Interviewer: The target is an ABM domain-containing protein from unclassified Nitrospirota, and the binder is a nanobody.

Target sequence: MFAGFQTFECKQGKKFEMVMLWNSAILPELAKQSGCKGGLLLVDPESNKCMGIELWDDDVAASSFDTNGSFQKLAAKLTPVVTAPPERRQLQVMAQNVTQGT

Starting nanobody: EVQLQESGGGLVQAGGSLRLSCAASGRTSSIVINGWFRQAPGKEREFVAEISRSGNNIYYADSVKGRFTISRDNAKNTVYLQMNSLKPEDTAVYYCAAIASRAAALSYWGQGTQVTVSS

Modelled complex:
């Protein structure tokens, strides 16, 4: 399993729009991507710092998201709510134990 | 579910004060951020203020800094907006909002309360 993550800063007063954008547009579009296993938006409630995380079956699926222009299209939707373009990295998932819906 | 209800709106003369309240009910322990927004006729809804659950991180729109104060009373599950030195341009419907952190983060909004500032 491979992870992409991006760090960014939310514009002041845009946290509510950020959450809505991720739930209504970003996460649904990630779910359509081949090999995508899920996505997360992390928001620090004590600052404007945010992180987006996506999980992929493998490094090929993760790399295809970047090279086929899909990441760039989704990142462009964030322009109204971020102070600068997100900084993105990809990393190997070496351990996990995630429980959802509890 | 989280439900939000605003109160305290009304008509006030320029230079006056109002205190808005936002009472939360339901799964209120999941709320991590509260906010106030406003929408004037023919304009987009704009940010006014936000406060973290801890009360330690507070942000204001530039247009209201020094005049408005957001606060919270966790025992009452209530967030306040103290509005001082009101101006006609503060006339709007004021909405309270919350981000609740559960299995998925959700945004919740009140129905709005009208604030009218006459000159």
């Amino acid at each position: 399993m491979f992870a992409g993550f991006q760090t960014f800063e939310c514009k002041q007063g845009k946290k509510f729009e950020m959450v809505m954008l991720w739930n209504s547009a970003i996460l649904p579009e990630l779910a359509k991507q081949s090999g995508c296993k899920g996505g997360l938006l992390l928001v620090d409630p004590e600052s404007n710092k945010c992180m987006g995380i996506e999980l992929w079956d493998d490094d090929v699926a993760a790399s295809s998201f970047d090279t086929n222009g899909s990441f760039q299209k989704l990142a462009a939707k964030l322009t109204p709510v971020v102070t600068a373009p997100p900084e993105r990295r990809q990393l190997q998932v070496m351990a996990q134990n995630v429980t959802q819906g509890t | 579910e989280v439900q939000l209800q605003e109160s305290g709106g009304g008509l006030v003369q320029a230079g006056g004060s109002l205190r808005l309240s936002c009472a939360a009910s339901g799964r209120t322990s999941s709320i991590v951020i509260n906010g106030w927004f406003r929408q004037a006729p023919g304009k987009e809804r704009e940010f006014v203020a936000e406060i973290s659950r801890s009360g330690n991180n507070i942000y204001y729109a530039d247009s209201v800094k020094g005049r408005f104060t957001i606060s919270r009373d966790n025992a009452k599950n209530t967030v306040y907006l103290q509005m001082n030195s009101l101006k006609p341009e503060d006339t709007a419907v004021y909405y309270c909002a919350a981000i609740a952190s559960r299995a998925a983060a959700l945004s919740y909004w009140g129905q709005g309360t009208q604030v009218t500032v006459s000159s």

Where do they meet?

Designer: The site combines the target's helical residues K15, F16, V19, M20 and N23 with its loop residues Q12, G13 and P45 through N48. Numbering is sequential along each chain, without an antibody scheme. Every structure and binding outcome here comes from prediction, not measurement.

Interviewer: How does the first candidate, G35F+A97Y, fare?

Designer: Binder G35 in CDR1 grazes target F16, and binder A97 in CDR3 rests against that ring. The predicted loss is large. The nanobody cannot be placed reliably, perhaps because two added rings crowd the space that target F16 needs.

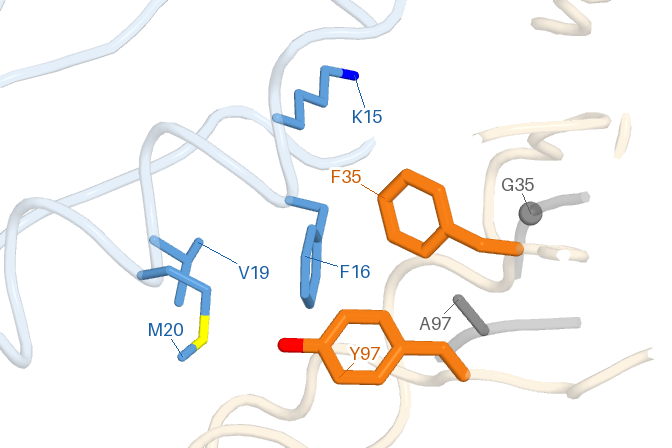
G35F+A97Y near target F16 and V19, with old side chains gray, new ones orange and target residues blue. Here and below, any dashes link polar atoms that lie close in one sampled model; only those that persist from model to model count as bonds in the text.

Interviewer: What about E50I+S52M, in CDR2?

Designer: Binder E50 forms a salt bridge with target K15, and binder S52 hydrogen-bonds to target E46. This candidate is far less likely to bind, by the model. No dependable arrangement emerges, plausibly because hydrocarbon-rich replacements cannot satisfy those charged partners.

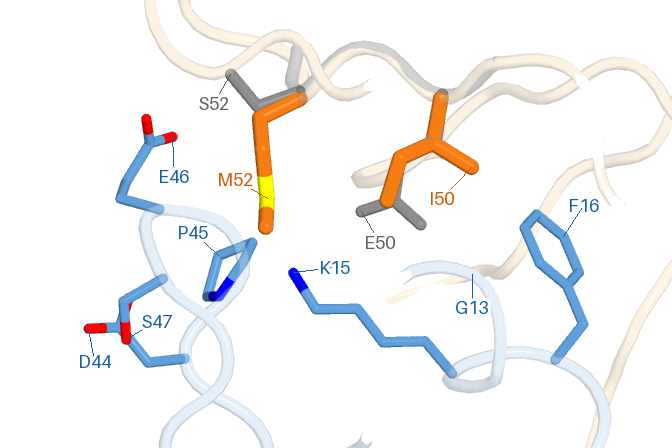
E50I+S52M laid onto the earlier pose, near target K15 and E46.

Interviewer: And G35W+A97W?

Designer: These replace the same small pair beside target F16. The modelled interface deteriorates sharply. Its geometry is uncertain, and crowding is again the likely cause.

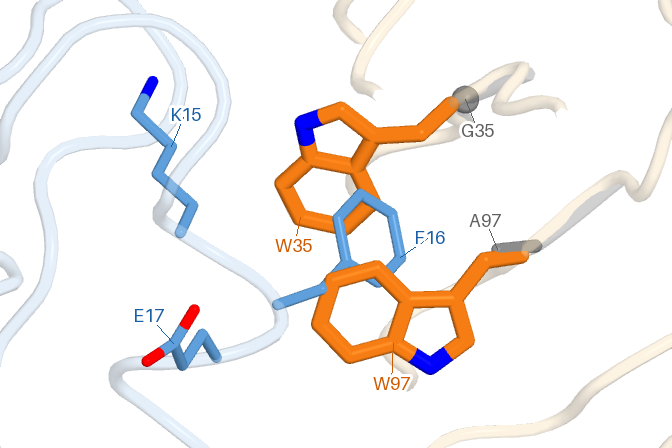
G35W+A97W laid onto the earlier pose, near target K15, F16 and E17.

Interviewer: What does E50W+I99Y do?

Designer: It replaces the glutamate paired with target K15 and a CDR3 isoleucine touching target K15, F16 and V19. The predicted effect is strongly negative. With no trustworthy placement, lost charge pairing and excess bulk are only possible explanations.

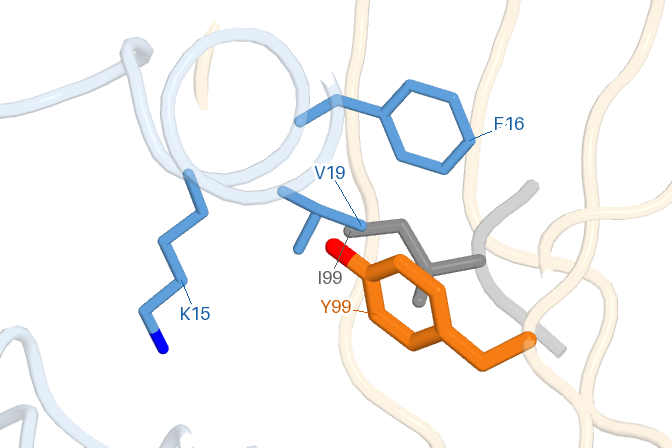
I99Y with target K15, F16 and V19.

Interviewer: How about S52N+S107Y?

Designer: Binder S52 bonds to target E46, while binder S107 in CDR3 skims target F16 and V19. The prediction is essentially unchanged. The asparagine hydrogen-bonds to target P45's backbone and the tyrosine reaches target M20, but other contacts disappear, including binder S54's bond to target E46. Gains and losses may cancel.

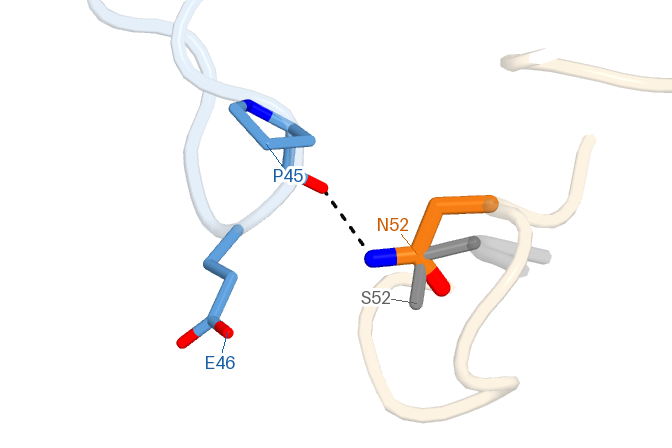
S52N with target P45 and E46.

Interviewer: And Y59K alone?

Designer: This CDR2 tyrosine lies against target Q12 and N48. The candidate ties in silico, so the starting design remains the running best. Lysine still touches target Q12, suggesting that the ring is dispensable.

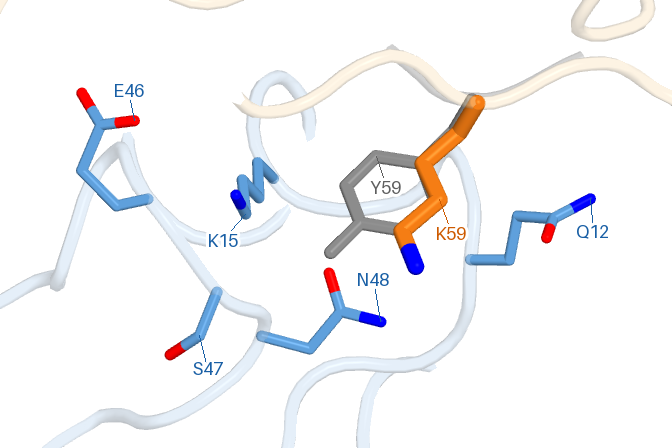
Y59K with target Q12, E46 and N48.

Interviewer: What happens with I99L+S107V?

Designer: Binder I99 contacts target K15, F16 and V19, and binder S107 just reaches the latter two. The modelled interface improves, making this the running best. Leucine keeps target F16 and V19, while valine meets target V19 and M20. Better coverage of this hydrophobic patch probably helps, though neither mutation is isolated.

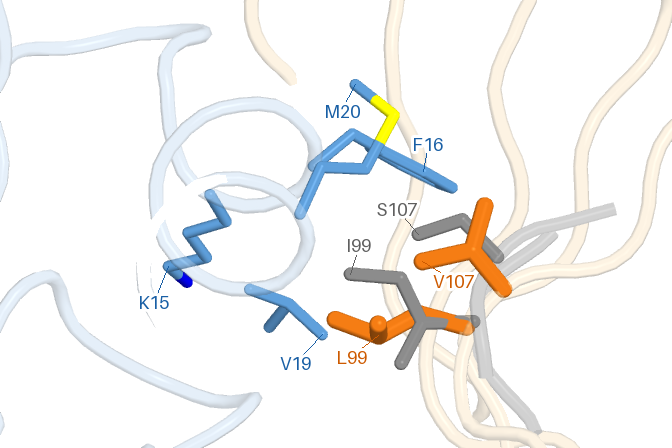
I99L+S107V with target F16, V19 and M20.

Interviewer: On that background, what about N57Y?

Designer: The CDR2 asparagine hydrogen-bonds to target P45's backbone and touches target E46. There is a predicted gain, and the mutation carries forward. Tyrosine lies against target K15 and E46 and hydrogen-bonds to target N48. A broad ring with a polar tip seems well suited to this loop.

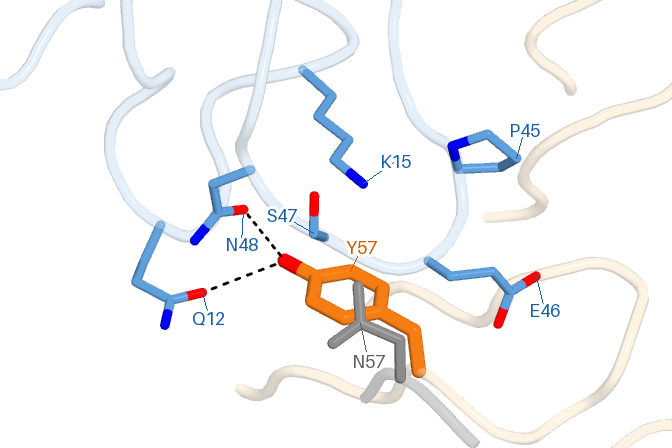
N57Y with target K15, E46 and N48.

Interviewer: And A105T, in CDR3?

Designer: The alanine's backbone hydrogen-bonds to target N23. The predicted effect is neutral, and alanine stays. Threonine has no persistent target contact, so that particular bond may contribute little.

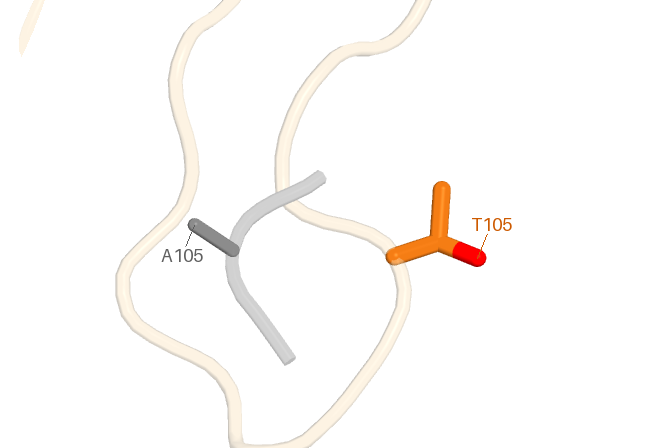
A105T, with the old binder laid onto the new pose and no target residue close enough to draw.

Interviewer: What comes of N34M+L106D?

Designer: Binder N34 in CDR1 brushes target F16, and binder L106 in CDR3 brushes target N23. The modelled interface holds level, and neither mutation is kept. Both replacements remain marginal contacts, which may explain the tolerance.

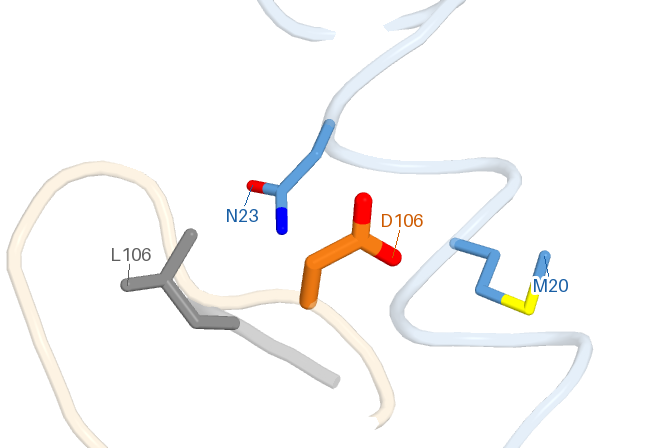
L106D with target M20 and N23.

Interviewer: How does G35L+S54P compare?

Designer: The glycine borders target F16, and the CDR2 serine hydrogen-bonds to target E46. This candidate underperforms heavily in silico. Target E46 loses its bonds to binder positions 52 and 54, though it gains one from binder N56, and target F16 loses binder I33 and A97. Proline lacks serine's hydroxyl and leucine adds bulk, so either could be responsible.

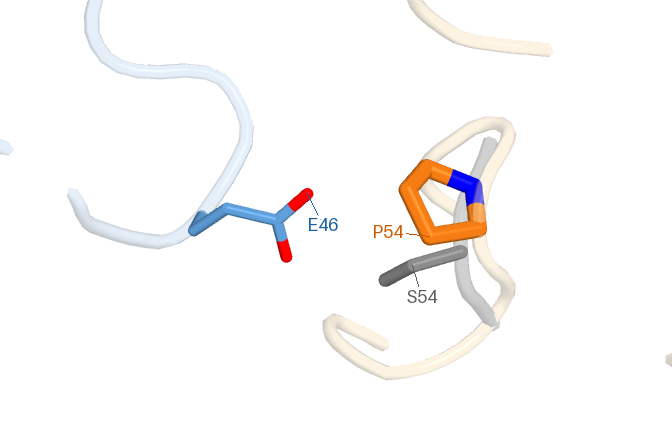
S54P with target E46.

Interviewer: What about L99I+V107T?

Designer: In the running best, binder L99 touches target F16 and V19, and binder V107 touches target F16 and M20. The result is a predicted loss. Those contacts persist and isoleucine adds target K15, so the contacts alone don't explain it. Leucine's shape may fit better, or threonine's hydroxyl may suit the hydrophobic patch poorly.

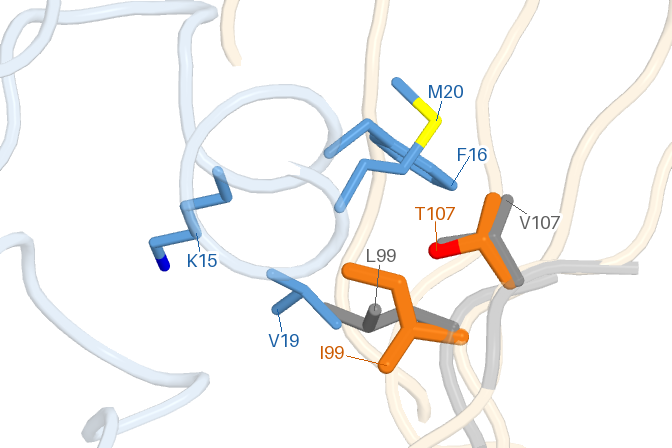
L99I+V107T with target F16, V19 and M20.

Interviewer: And A98D+L99F?

Designer: Binder A98 in CDR3 has only glancing contact with target F16, while the leucine sits against target F16 and V19. Binding becomes much less likely, by the model. Phenylalanine still covers both, and aspartate stays peripheral. The cause is unclear, but a partly buried charge or an oversized ring could contribute.

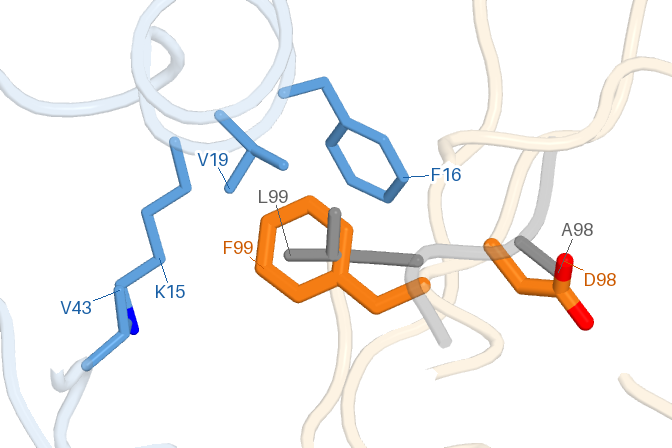
A98D+L99F with target K15, F16 and V19.

Interviewer: What does Y59F do?

Designer: The tyrosine now rests on target Q12 and G13. There is no appreciable predicted change, so it stays. Phenylalanine keeps both contacts, implying that the hydroxyl adds little here.

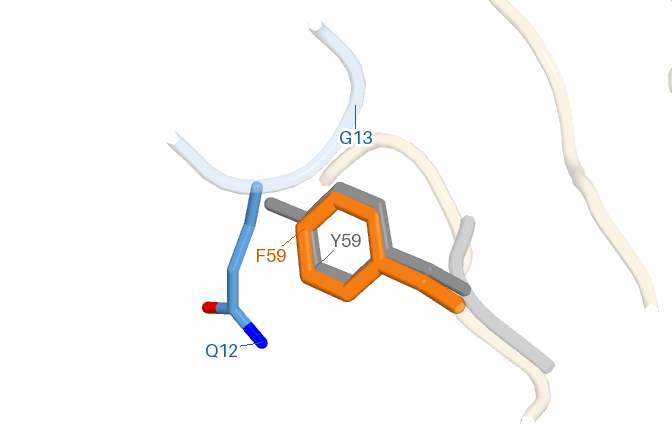
Y59F with target Q12 and G13.

Interviewer: How about I33A+A100V?

Designer: Binder I33 in CDR1 contacts target F16 and P45, while binder A100 in CDR3 has no lasting target contact. The candidate outperforms in silico and becomes the running best. The new alanine hardly reaches target F16, and the valine has no steady partner. Elsewhere, binder E50 regains its salt bridge to target K15, which binder Y57 stops touching, and binder A104's backbone bonds to target N23. The benefit may be an indirect resettling, attributable to either mutation or both.

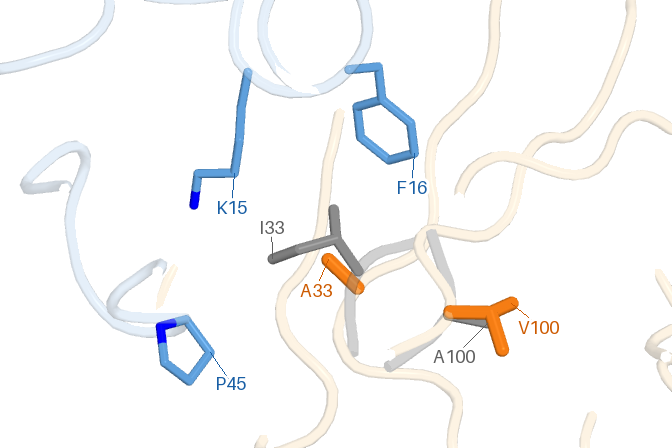
I33A+A100V with target K15, F16 and P45.

Interviewer: From there, what about G35F+N56H?

Designer: The glycine lightly touches target F16, as the CDR2 asparagine does target E46. The modelled interface deteriorates greatly. Phenylalanine does contact target F16 and histidine stays peripheral, but binder A104 loses target N23 and binder W109 loses target M20. The ring may wedge the surfaces apart.

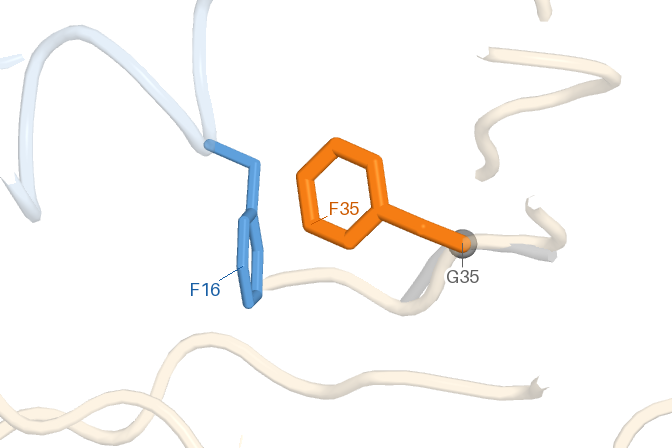
G35F with target F16.

Interviewer: And A33V+A97R?

Designer: Binder A33 is at the fringe of target F16, and binder A97 sits directly against it. A large predicted loss follows. No reliable complex emerges, and the likelier culprit is a long, charged arginine in a tight hydrophobic space.

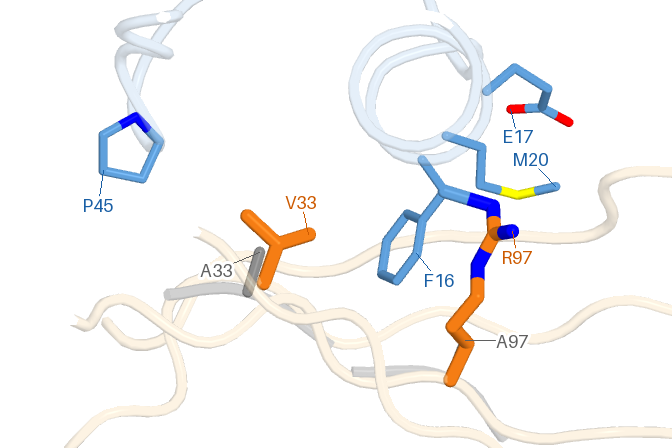
A33V+A97R with target F16, M20 and P45.

Interviewer: What happens with E50H+N56K?

Designer: The glutamate pairs with target K15, and the asparagine skims target E46. The predicted effect is strongly negative. Histidine touches target K15 without a salt bridge, and the new lysine scarcely reaches target E46. Every candidate replacing binder E50 fares badly, suggesting that its charge matters, although each carries a second mutation.

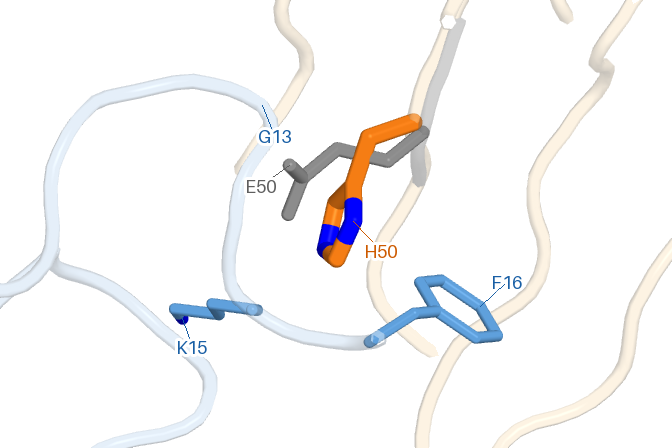
E50H with target G13, K15 and F16.

Interviewer: And L99Q+L106R?

Designer: Binder L99 now contacts target K15, F16 and V19, and binder L106 contacts target V19 and N23. This candidate underperforms by a wide margin in silico. Glutamine bonds to target K15's backbone and keeps target F16, but both positions lose target V19, and binder E50's salt bridge goes. Polar replacements probably cover the hydrophobic patch poorly.

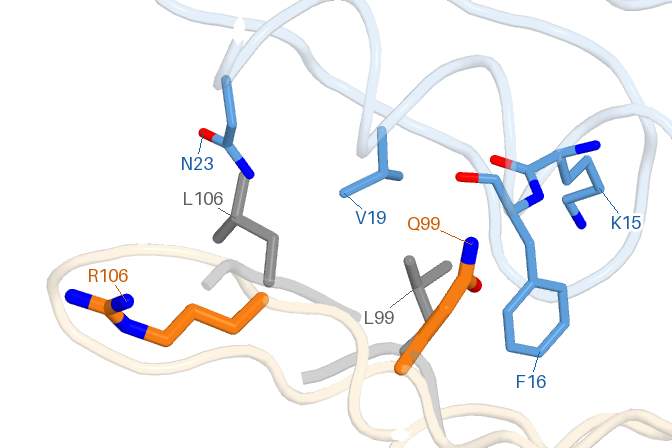
L99Q+L106R with target K15, F16, V19 and N23.

Interviewer: Which design is best overall?

Designer: The one carrying I33A+N57Y+I99L+A100V+S107V. By the model it is far more likely to bind than the start, with moderate confidence in its predicted interface.

Final sequence: EVQLQESGGGLVQAGGSLRLSCAASGRTSSIVANGWFRQAPGKEREFVAEISRSGNYIYYADSVKGRFTISRDNAKNTVYLQMNSLKPEDTAVYYCAALVSRAAALVYWGQGTQVTVSS

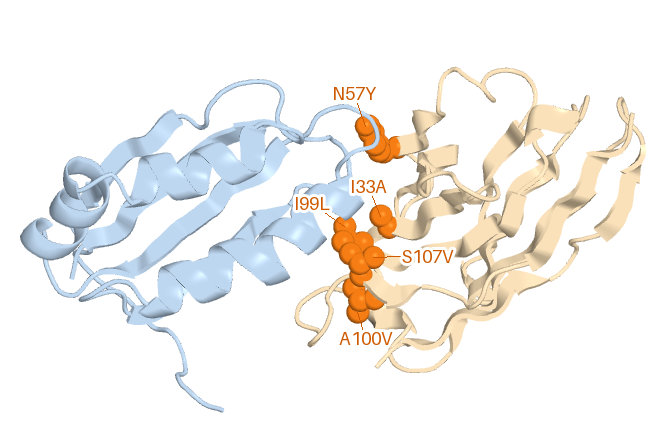
The final complex, with the target pale blue, the binder pale orange and side chains that differ from the start as orange spheres.

Interviewer: So what does this target want from a binder?

Designer: The predictions favor hydrophobic cover for target F16, V19 and M20, supplied by binder L99, L106 and V107 and framework residues F37 and W109. They also favor small binder residues at 35 and 97, apparently leaving room for target F16, and alanine at 33 when paired with valine at 100.

Around that core, they favor polar partners: binder E50 for target K15, binder S52 and S54 for target E46, and binder Y57 for hydrogen bonds to target Q12 and N48. Binder position 59 is more forgiving.

Judging from paired mutations, they disfavor bulk at binder 35 or 97, polar or aromatic residues at 99, and losing the acid at 50.